# Nanobody substitutions against a Hyphomicrobiales cytochrome c domain

A cysteine from the CXXCH motif, the classic heme attachment signature of c-type cytochromes, is the most distinctive residue of this site. It lies on a mostly helical surface of the target, a cytochrome c domain-containing protein from Hyphomicrobiales. The binder is a nanobody (VHH). Every structure and binding outcome here comes from computation, not experiment.

Target sequence: MRGLILGLAALVATSSFAHAAGDSAAGRKVMVQCQVCHGTDGLSKLNYAPNLAGQKYDYLVHALMTYKAGERKSQMMSQVIKSLSDEDIANVAAYYAGIKITVEVPSDK

Starting nanobody: QVQLVESGGGLVQPGGSLRLSCAASGFTFEESLMTWVRQAPGKGPEWIATIFILGGTVYDDSTKGRFTISRDNAKNTLYLQMTSLKPEDTALYYCAKFGIVEYGDDFDVYTYRGPGTQVTVSS

In silico complex, binder last:
Amino acid sequence: MRGLILGLAALVATSSFAHAAGDSAAGRKVMVQCQVCHGTDGLSKLNYAPNLAGQKYDYLVHALMTYKAGERKSQMMSQVIKSLSDEDIANVAAYYAGIKITVEVPSDK
Amino acid sequence: QVQLVESGGGLVQPGGSLRLSCAASGFTFEESLMTWVRQAPGKGPEWIATIFILGGTVYDDSTKGRFTISRDNAKNTLYLQMTSLKPEDTALYYCAKFGIVEYGDDFDVYTYRGPGTQVTVSS
């Protein structure tokens, strides 16, 4: 049983690889599932779905992972996330986080 | 080749019910989200409902509670059960699937759709 415990410790050390950046081009295929609510351009088509354009990559991955773990709940997103692998999550997060946005800050009045 | 063929439309009185079917072929149906869209005369297309790969559903507010989208992956068939039909539901109903079409460094979401089935709600 000694080798299994040491092996588990080594696996814990290697778990740091889980945050590898996603591939935005691969994220296009995953995005097709998302765009129904969030838009191809990341501008939401539904009042209860947020815009995703230009959101931070790490935030998007974290949000999707918490839906997958059941820690963040939504009737819709909890169902959608079940069909996504961890790789899919990283890839679609890269897609939406990579969308450039331009903002106009209201004037100081 | 992606093919979608709708059926089950017809003439129905207000308050009536219909079940629409969409027979799908030419792609892996169970790996695709599927959508119902309608288009009334003189209006643009109106999204009704989407069913995701694992069976989750989302509905437009105007039909929520009256329409139910479902799928049978063994039969490659998408369904729309419509109840409490109103004259405002009169439209051409079609199913849709999305894909990606790439243009050099750009892309577009392409919609595959069927010819549609007419639903007419009239006294």
């Amino acid at each position: 049983m000694r080798g299994l415990i040491l092996g588990l410790a080594a696996l814990v050390a290697t778990s740091s690889f889980a945050h590898a950046a996603g591939d935005s081009a691969a994220g296009r295929k995953v995005m097709v599932q998302c765009q129904v609510c969030h838009g191809t351009d990341g501008l939401s088509k539904l009042n209860y779905a947020p815009n995703l354009a230009g959101q931070k990559y790490d935030y998007l991955v974290h949000a999707l992972m918490t839906y997958k773990a059941g820690e963040r709940k939504s009737q819709m997103m909890s169902q959608v996330i079940k069909s996504l692998s961890d790789e899919d999550i990283a890839n679609v997060a890269a897609y939406y986080a990579g969308i450039k946005i331009t903002v106009e800050v209201p004037s100081d009045k | 080749q992606v093919q979608l063929v709708e059926s089950g439309g017809g003439l129905v009185q207000p308050g009536g019910s219909l079940r629409l079917s969409c027979a799908a072929s030419g792609f892996t149906f169970e790996e695709s989200l599927m959508t119902w869209v309608r288009q009334a005369p003189g209006k643009g297309p109106e999204w009704i409902a989407t069913i995701f790969i694992l069976g989750g559903t989302v509905y437009d507010d105007s039909t929520k509670g009256r329409f139910t989208i479902s799928r049978d992956n063994a039969k490659n068939t998408l369904y729309l059960q419509m109840t409490s039909l109103k004259p405002e539901d009169t439209a051409l109903y079609y199913c849709a699937k999305f894909g990606i079409v790439e243009y050099g460094d750009d892309f577009d979401v392409y919609t595959y759709r069927g010819p549609g089935t007419q639903v007419t709600v009239s006294s």

Numbering is sequential along each chain and follows no antibody scheme. Each mutant is made from and compared with the baseline, the best design so far. The first baseline is the starting nanobody, which has no reliable placement on the target.

## 1. F107H

With F107H in the binder's CDR3, predicted affinity decreases. Histidine keeps a flat ring but is smaller and more polar than phenylalanine. Neither design docks convincingly, so no contacts explain the loss, and F107 stays.

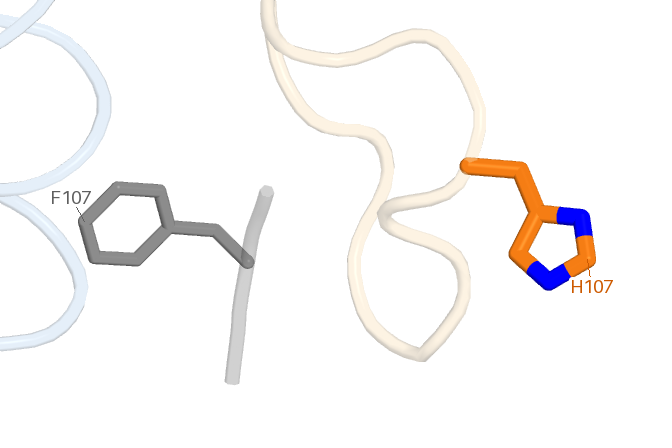
F107H with the old binder laid onto the new pose, the old side chain gray and the new one orange; target residues, blue in other close-ups, are too distant to draw. Dashes in these pictures mark polar contacts in a single prediction; the text goes by what most predictions agree on, which may be fewer bonds.

## 2. L33A

The CDR1 substitution L33A comes out behind in the prediction. Alanine removes most of leucine's hydrophobic surface, which may be the cost, but the binding mode is uncertain both before and after. The binder keeps L33.

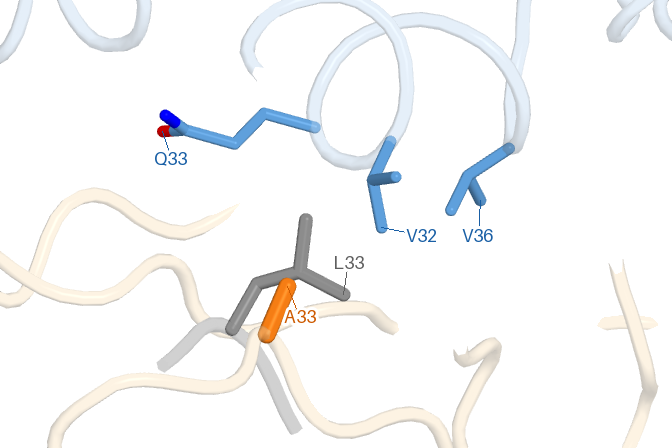
L33A with target residues V32, Q33 and V36.

## 3. L54W

In CDR2, L54W is predicted to be tolerated, with about the same result as the baseline. One bulky hydrophobic side chain gives way to a larger one, and the nanobody still lacks a dependable position on the target. The substitution is not carried forward.

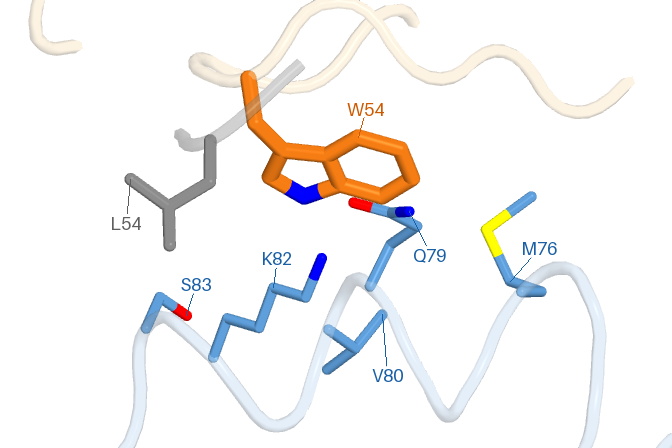
L54W with target residues M76, Q79, V80, K82 and S83.

## 4. F98G

F98G, at the start of CDR3, is predicted to be damaging. Glycine removes an aromatic ring and frees the backbone, so the loop may lose support. There are no trustworthy contacts in either design to test that idea against, and F98 is retained.

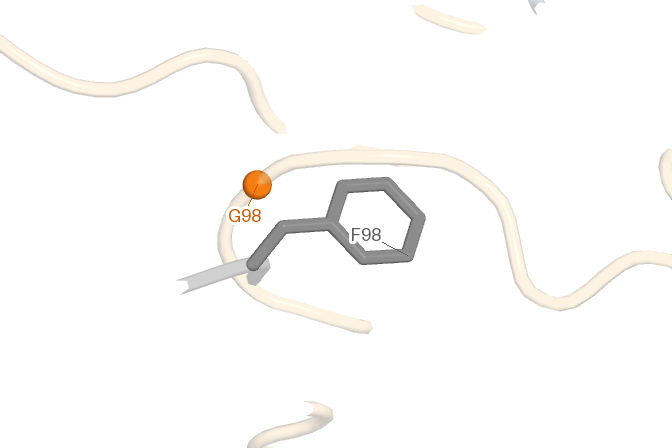
F98G with the old binder laid onto the new pose and no target residue near enough to draw.

## 5. L54A

Predicted affinity increases with L54A in CDR2. The nanobody now takes up a well-defined position, with A54 against target K82. Since neither leucine nor tryptophan gives such a placement, a small side chain here probably lets the loop approach the target helix more closely. This mutant becomes the baseline.

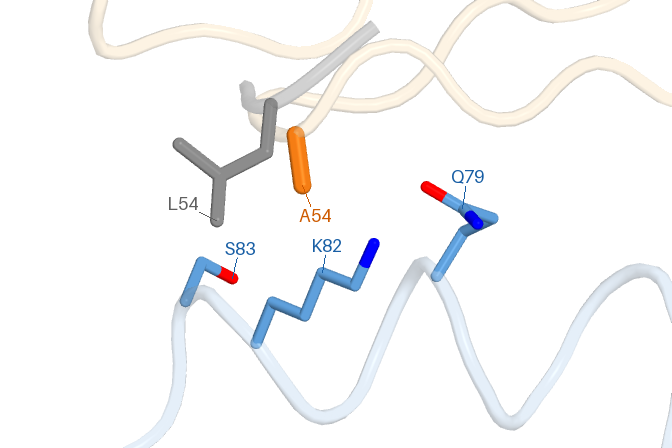
L54A with target residues Q79, K82 and S83.

## 6. V58L

V58L, also in CDR2, comes out ahead in the prediction. Both valine and leucine touch target M76, but in the mutant, binder F52 also gains a contact with target V36. Leucine's longer reach may seat the loop better on this hydrophobic patch. V58L joins L54A in the baseline.

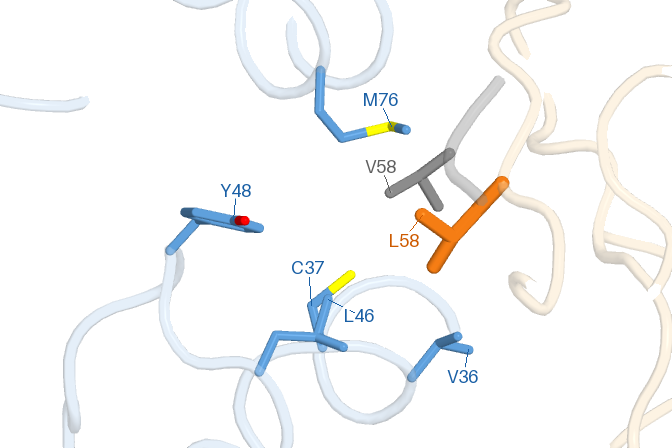
V58L with target residues V36, C37, L46, Y48 and M76.

## 7. L58E

With L58E, predicted affinity decreases sharply. Glutamate keeps the contact with target M76 and adds a hydrogen bond to target Y48, but the nanobody shifts on the target. One hydrogen bond probably cannot repay the cost of drawing a charged group out of water into largely nonpolar surroundings. L58 stays.

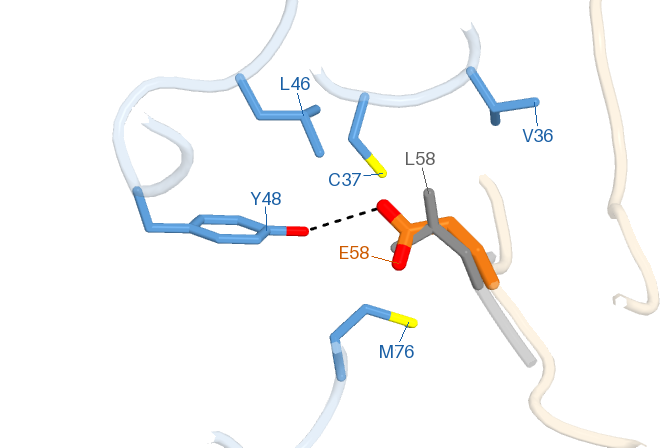
L58E with target residues V36, C37, L46, Y48 and M76.

## 8. I53L

The CDR2 substitution I53L is predicted to be severely damaging. Like isoleucine, leucine rests against target Q33 and S83, but the backbone hydrogen bond to Q33 disappears. A new contact between binder L33 and target V36 does not compensate. The two side chains differ only in where they branch, which suggests that isoleucine's exact shape helps align the backbone. I53 is kept.

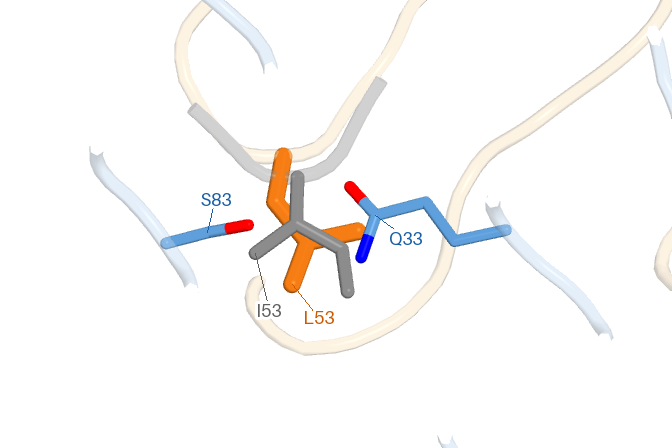
I53L with target residues Q33 and S83.

## 9. L58F

L58F comes out about level with the baseline in the prediction. Where leucine meets target M76, the phenylalanine ring reaches target C37 and L46 as well. The patch seems to have room for a larger hydrophobic group, though the contacts do not explain why the wider coverage brings no gain. The baseline keeps leucine.

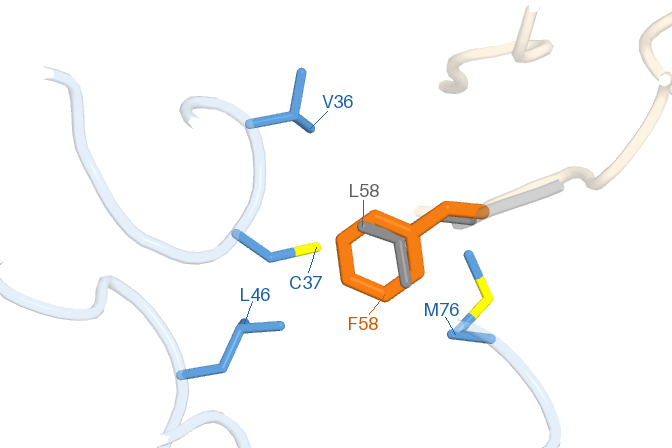
L58F with target residues V36, C37, L46 and M76.

## 10. I100Q

In CDR3, I100Q falls far behind in the prediction. Isoleucine lies against target R28 and V32, whereas the glutamine mutant cannot be placed with confidence. Valine and the carbon stem of arginine offer a nonpolar surface, which a polar amide is likely to match poorly. I100 remains.

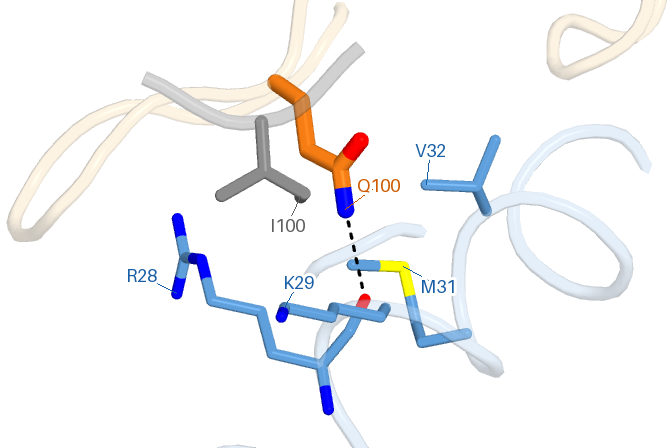
I100Q with target residues R28, K29, M31 and V32.

## 11. V109L

The CDR3 substitution V109L is predicted to be advantageous. Valine contacts target M31, while leucine instead meets Q35, about one helical turn further along. The longer side chain may fit this stretch of helix more snugly, although the change of partner alone does not account for the gain. The baseline now carries L54A, V58L and V109L.

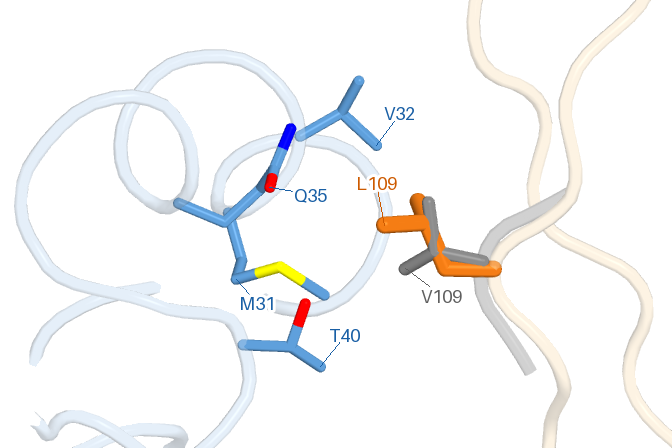
V109L with target residues M31, V32, Q35 and T40.

## 12. I53V

Predicted affinity decreases steeply with I53V in CDR2. Isoleucine touches target Q33 and S83 and makes a backbone hydrogen bond to Q33, but with valine no dependable binding mode remains. Valine keeps the branch near the backbone and is one carbon shorter. Together with I53L, this suggests that the position needs both isoleucine's length and its branching. The baseline is unchanged.

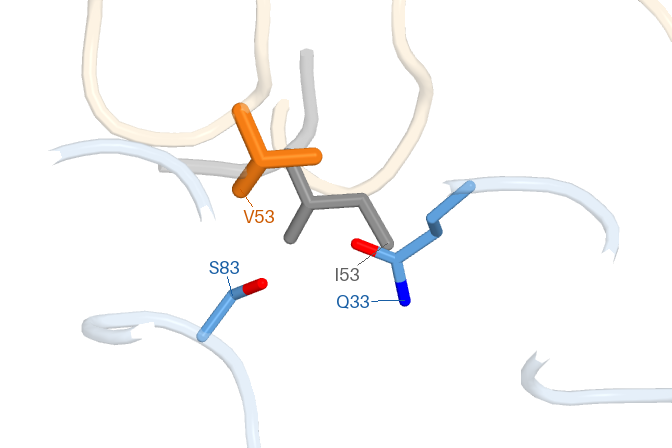
I53V with target residues Q33 and S83.

## 13. L33D

L33D in CDR1 is predicted to be highly damaging. In the baseline, the binder's L33 sits against the target's V32 and Q33; with aspartate, the docking becomes uncertain. A short, charged side chain probably covers that valine poorly and is costly to shield from water. The substitution is dropped.

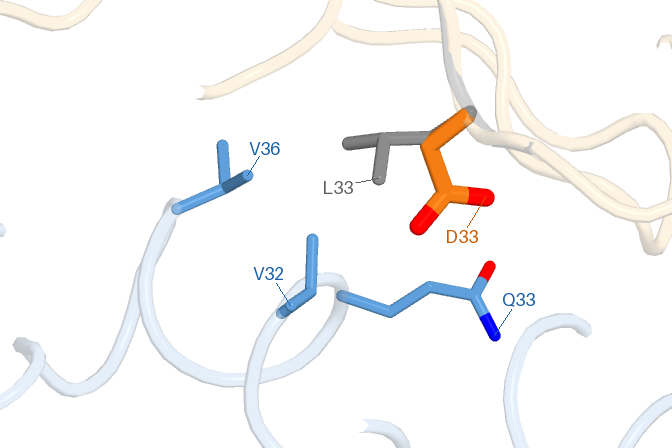
L33D laid onto the earlier design's pose, with target residues V32, Q33 and V36.

## 14. T57Q

With T57Q in CDR2, predicted affinity is essentially unchanged. Threonine and glutamine each only graze target M76. This side chain appears to contribute little to the interface, so one polar residue can stand in for the other. T57 stays in the baseline.

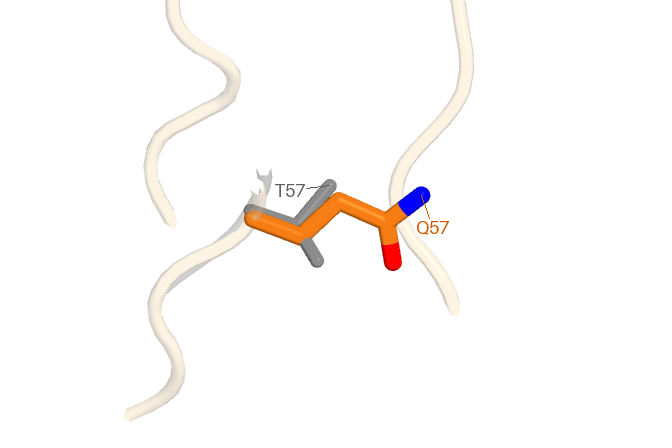
T57Q, with no target residue close enough to be shown.

## 15. G56K

The CDR2 mutant G56K comes out far behind in the prediction. Glycine makes a backbone hydrogen bond to target Q79, and with lysine the nanobody no longer has a clear placement. Having no side chain, glycine may permit a close approach or a backbone turn that a long, charged residue cannot. G56 is retained.

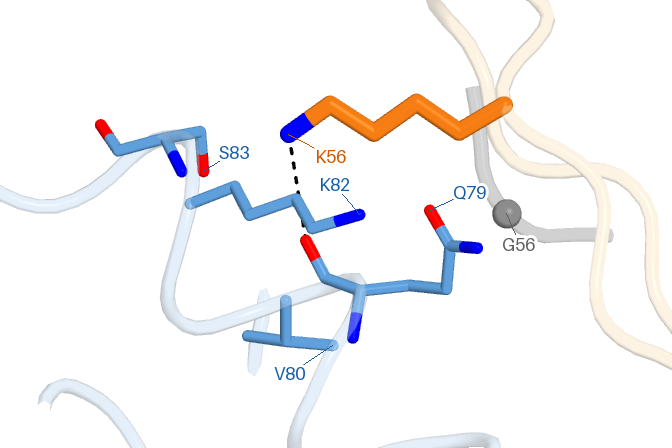
G56K with target residues Q79, V80, K82 and S83.

## 16. L33V

For L33V in CDR1, predicted affinity decreases greatly. Leucine's contacts with target V32 and Q33 give way to an uncertain binding mode, even though valine is also hydrophobic. Alanine, aspartate and valine all lack leucine's nonpolar reach, which may be why each does worse here. The binder keeps L33.

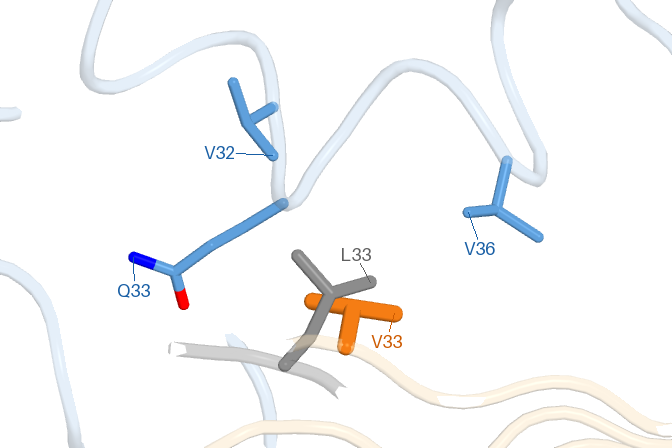
L33V with target residues V32, Q33 and V36.

## The final design

The best design overall is mutant 11, which combines L54A, V58L and V109L. It comes out far ahead of the starting nanobody in the prediction, and its interface is modelled with confidence.

Final nanobody: QVQLVESGGGLVQPGGSLRLSCAASGFTFEESLMTWVRQAPGKGPEWIATIFIAGGTLYDDSTKGRFTISRDNAKNTLYLQMTSLKPEDTALYYCAKFGIVEYGDDFDLYTYRGPGTQVTVSS

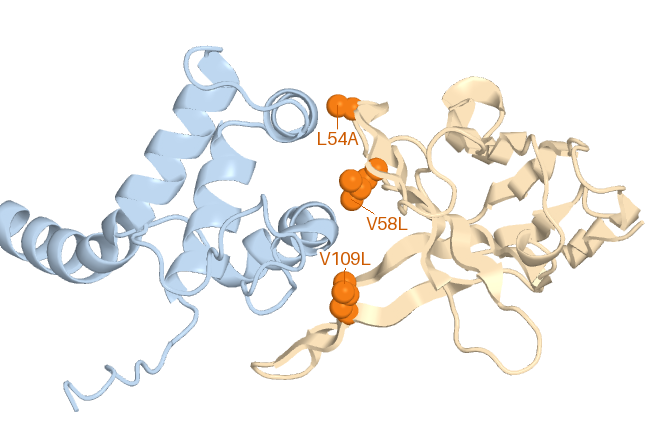
The whole final complex, with the target pale blue, the binder pale orange and the side chains that differ from the start as orange spheres.

## What this target wants from a binder

The predictions favor a closely fitted CDR2. Binder F52 spans target Q33, V36, M76 and V80, although no mutant tests it. Position 53 prefers isoleucine, which meets target Q33 and S83, and position 56 prefers glycine to lysine; their backbones hydrogen-bond to target Q33 and Q79, respectively. Position 54 does best with a small alanine against target K82 and S83. At position 58, a hydrophobic side chain larger than valine, either leucine or phenylalanine, suits target M76. Position 57 accepts threonine or glutamine.

In the other loops, the predictions favor sizeable nonpolar side chains. Binder L33 covers target V32 and Q33, I100 meets target R28 and V32, and L109 reaches target Q35. Binder F107 nestles among target R28, M31, T40 and Y95, and F98 is preferred to glycine, perhaps for loop support. Target R28 also forms a salt bridge with binder E102 and a backbone hydrogen bond with binder D105, neither of which is tested by substitution.

The changes to avoid, according to the predictions, are an acidic residue at binder position 33 or 58, a more polar one at 100 or 107, bulk at 54 or 56, and a smaller side chain at 33, 53 or 98. Even conservative substitutions deserve caution at 33 and 53, where predicted affinity appears to depend on exact shape as well as hydrophobicity.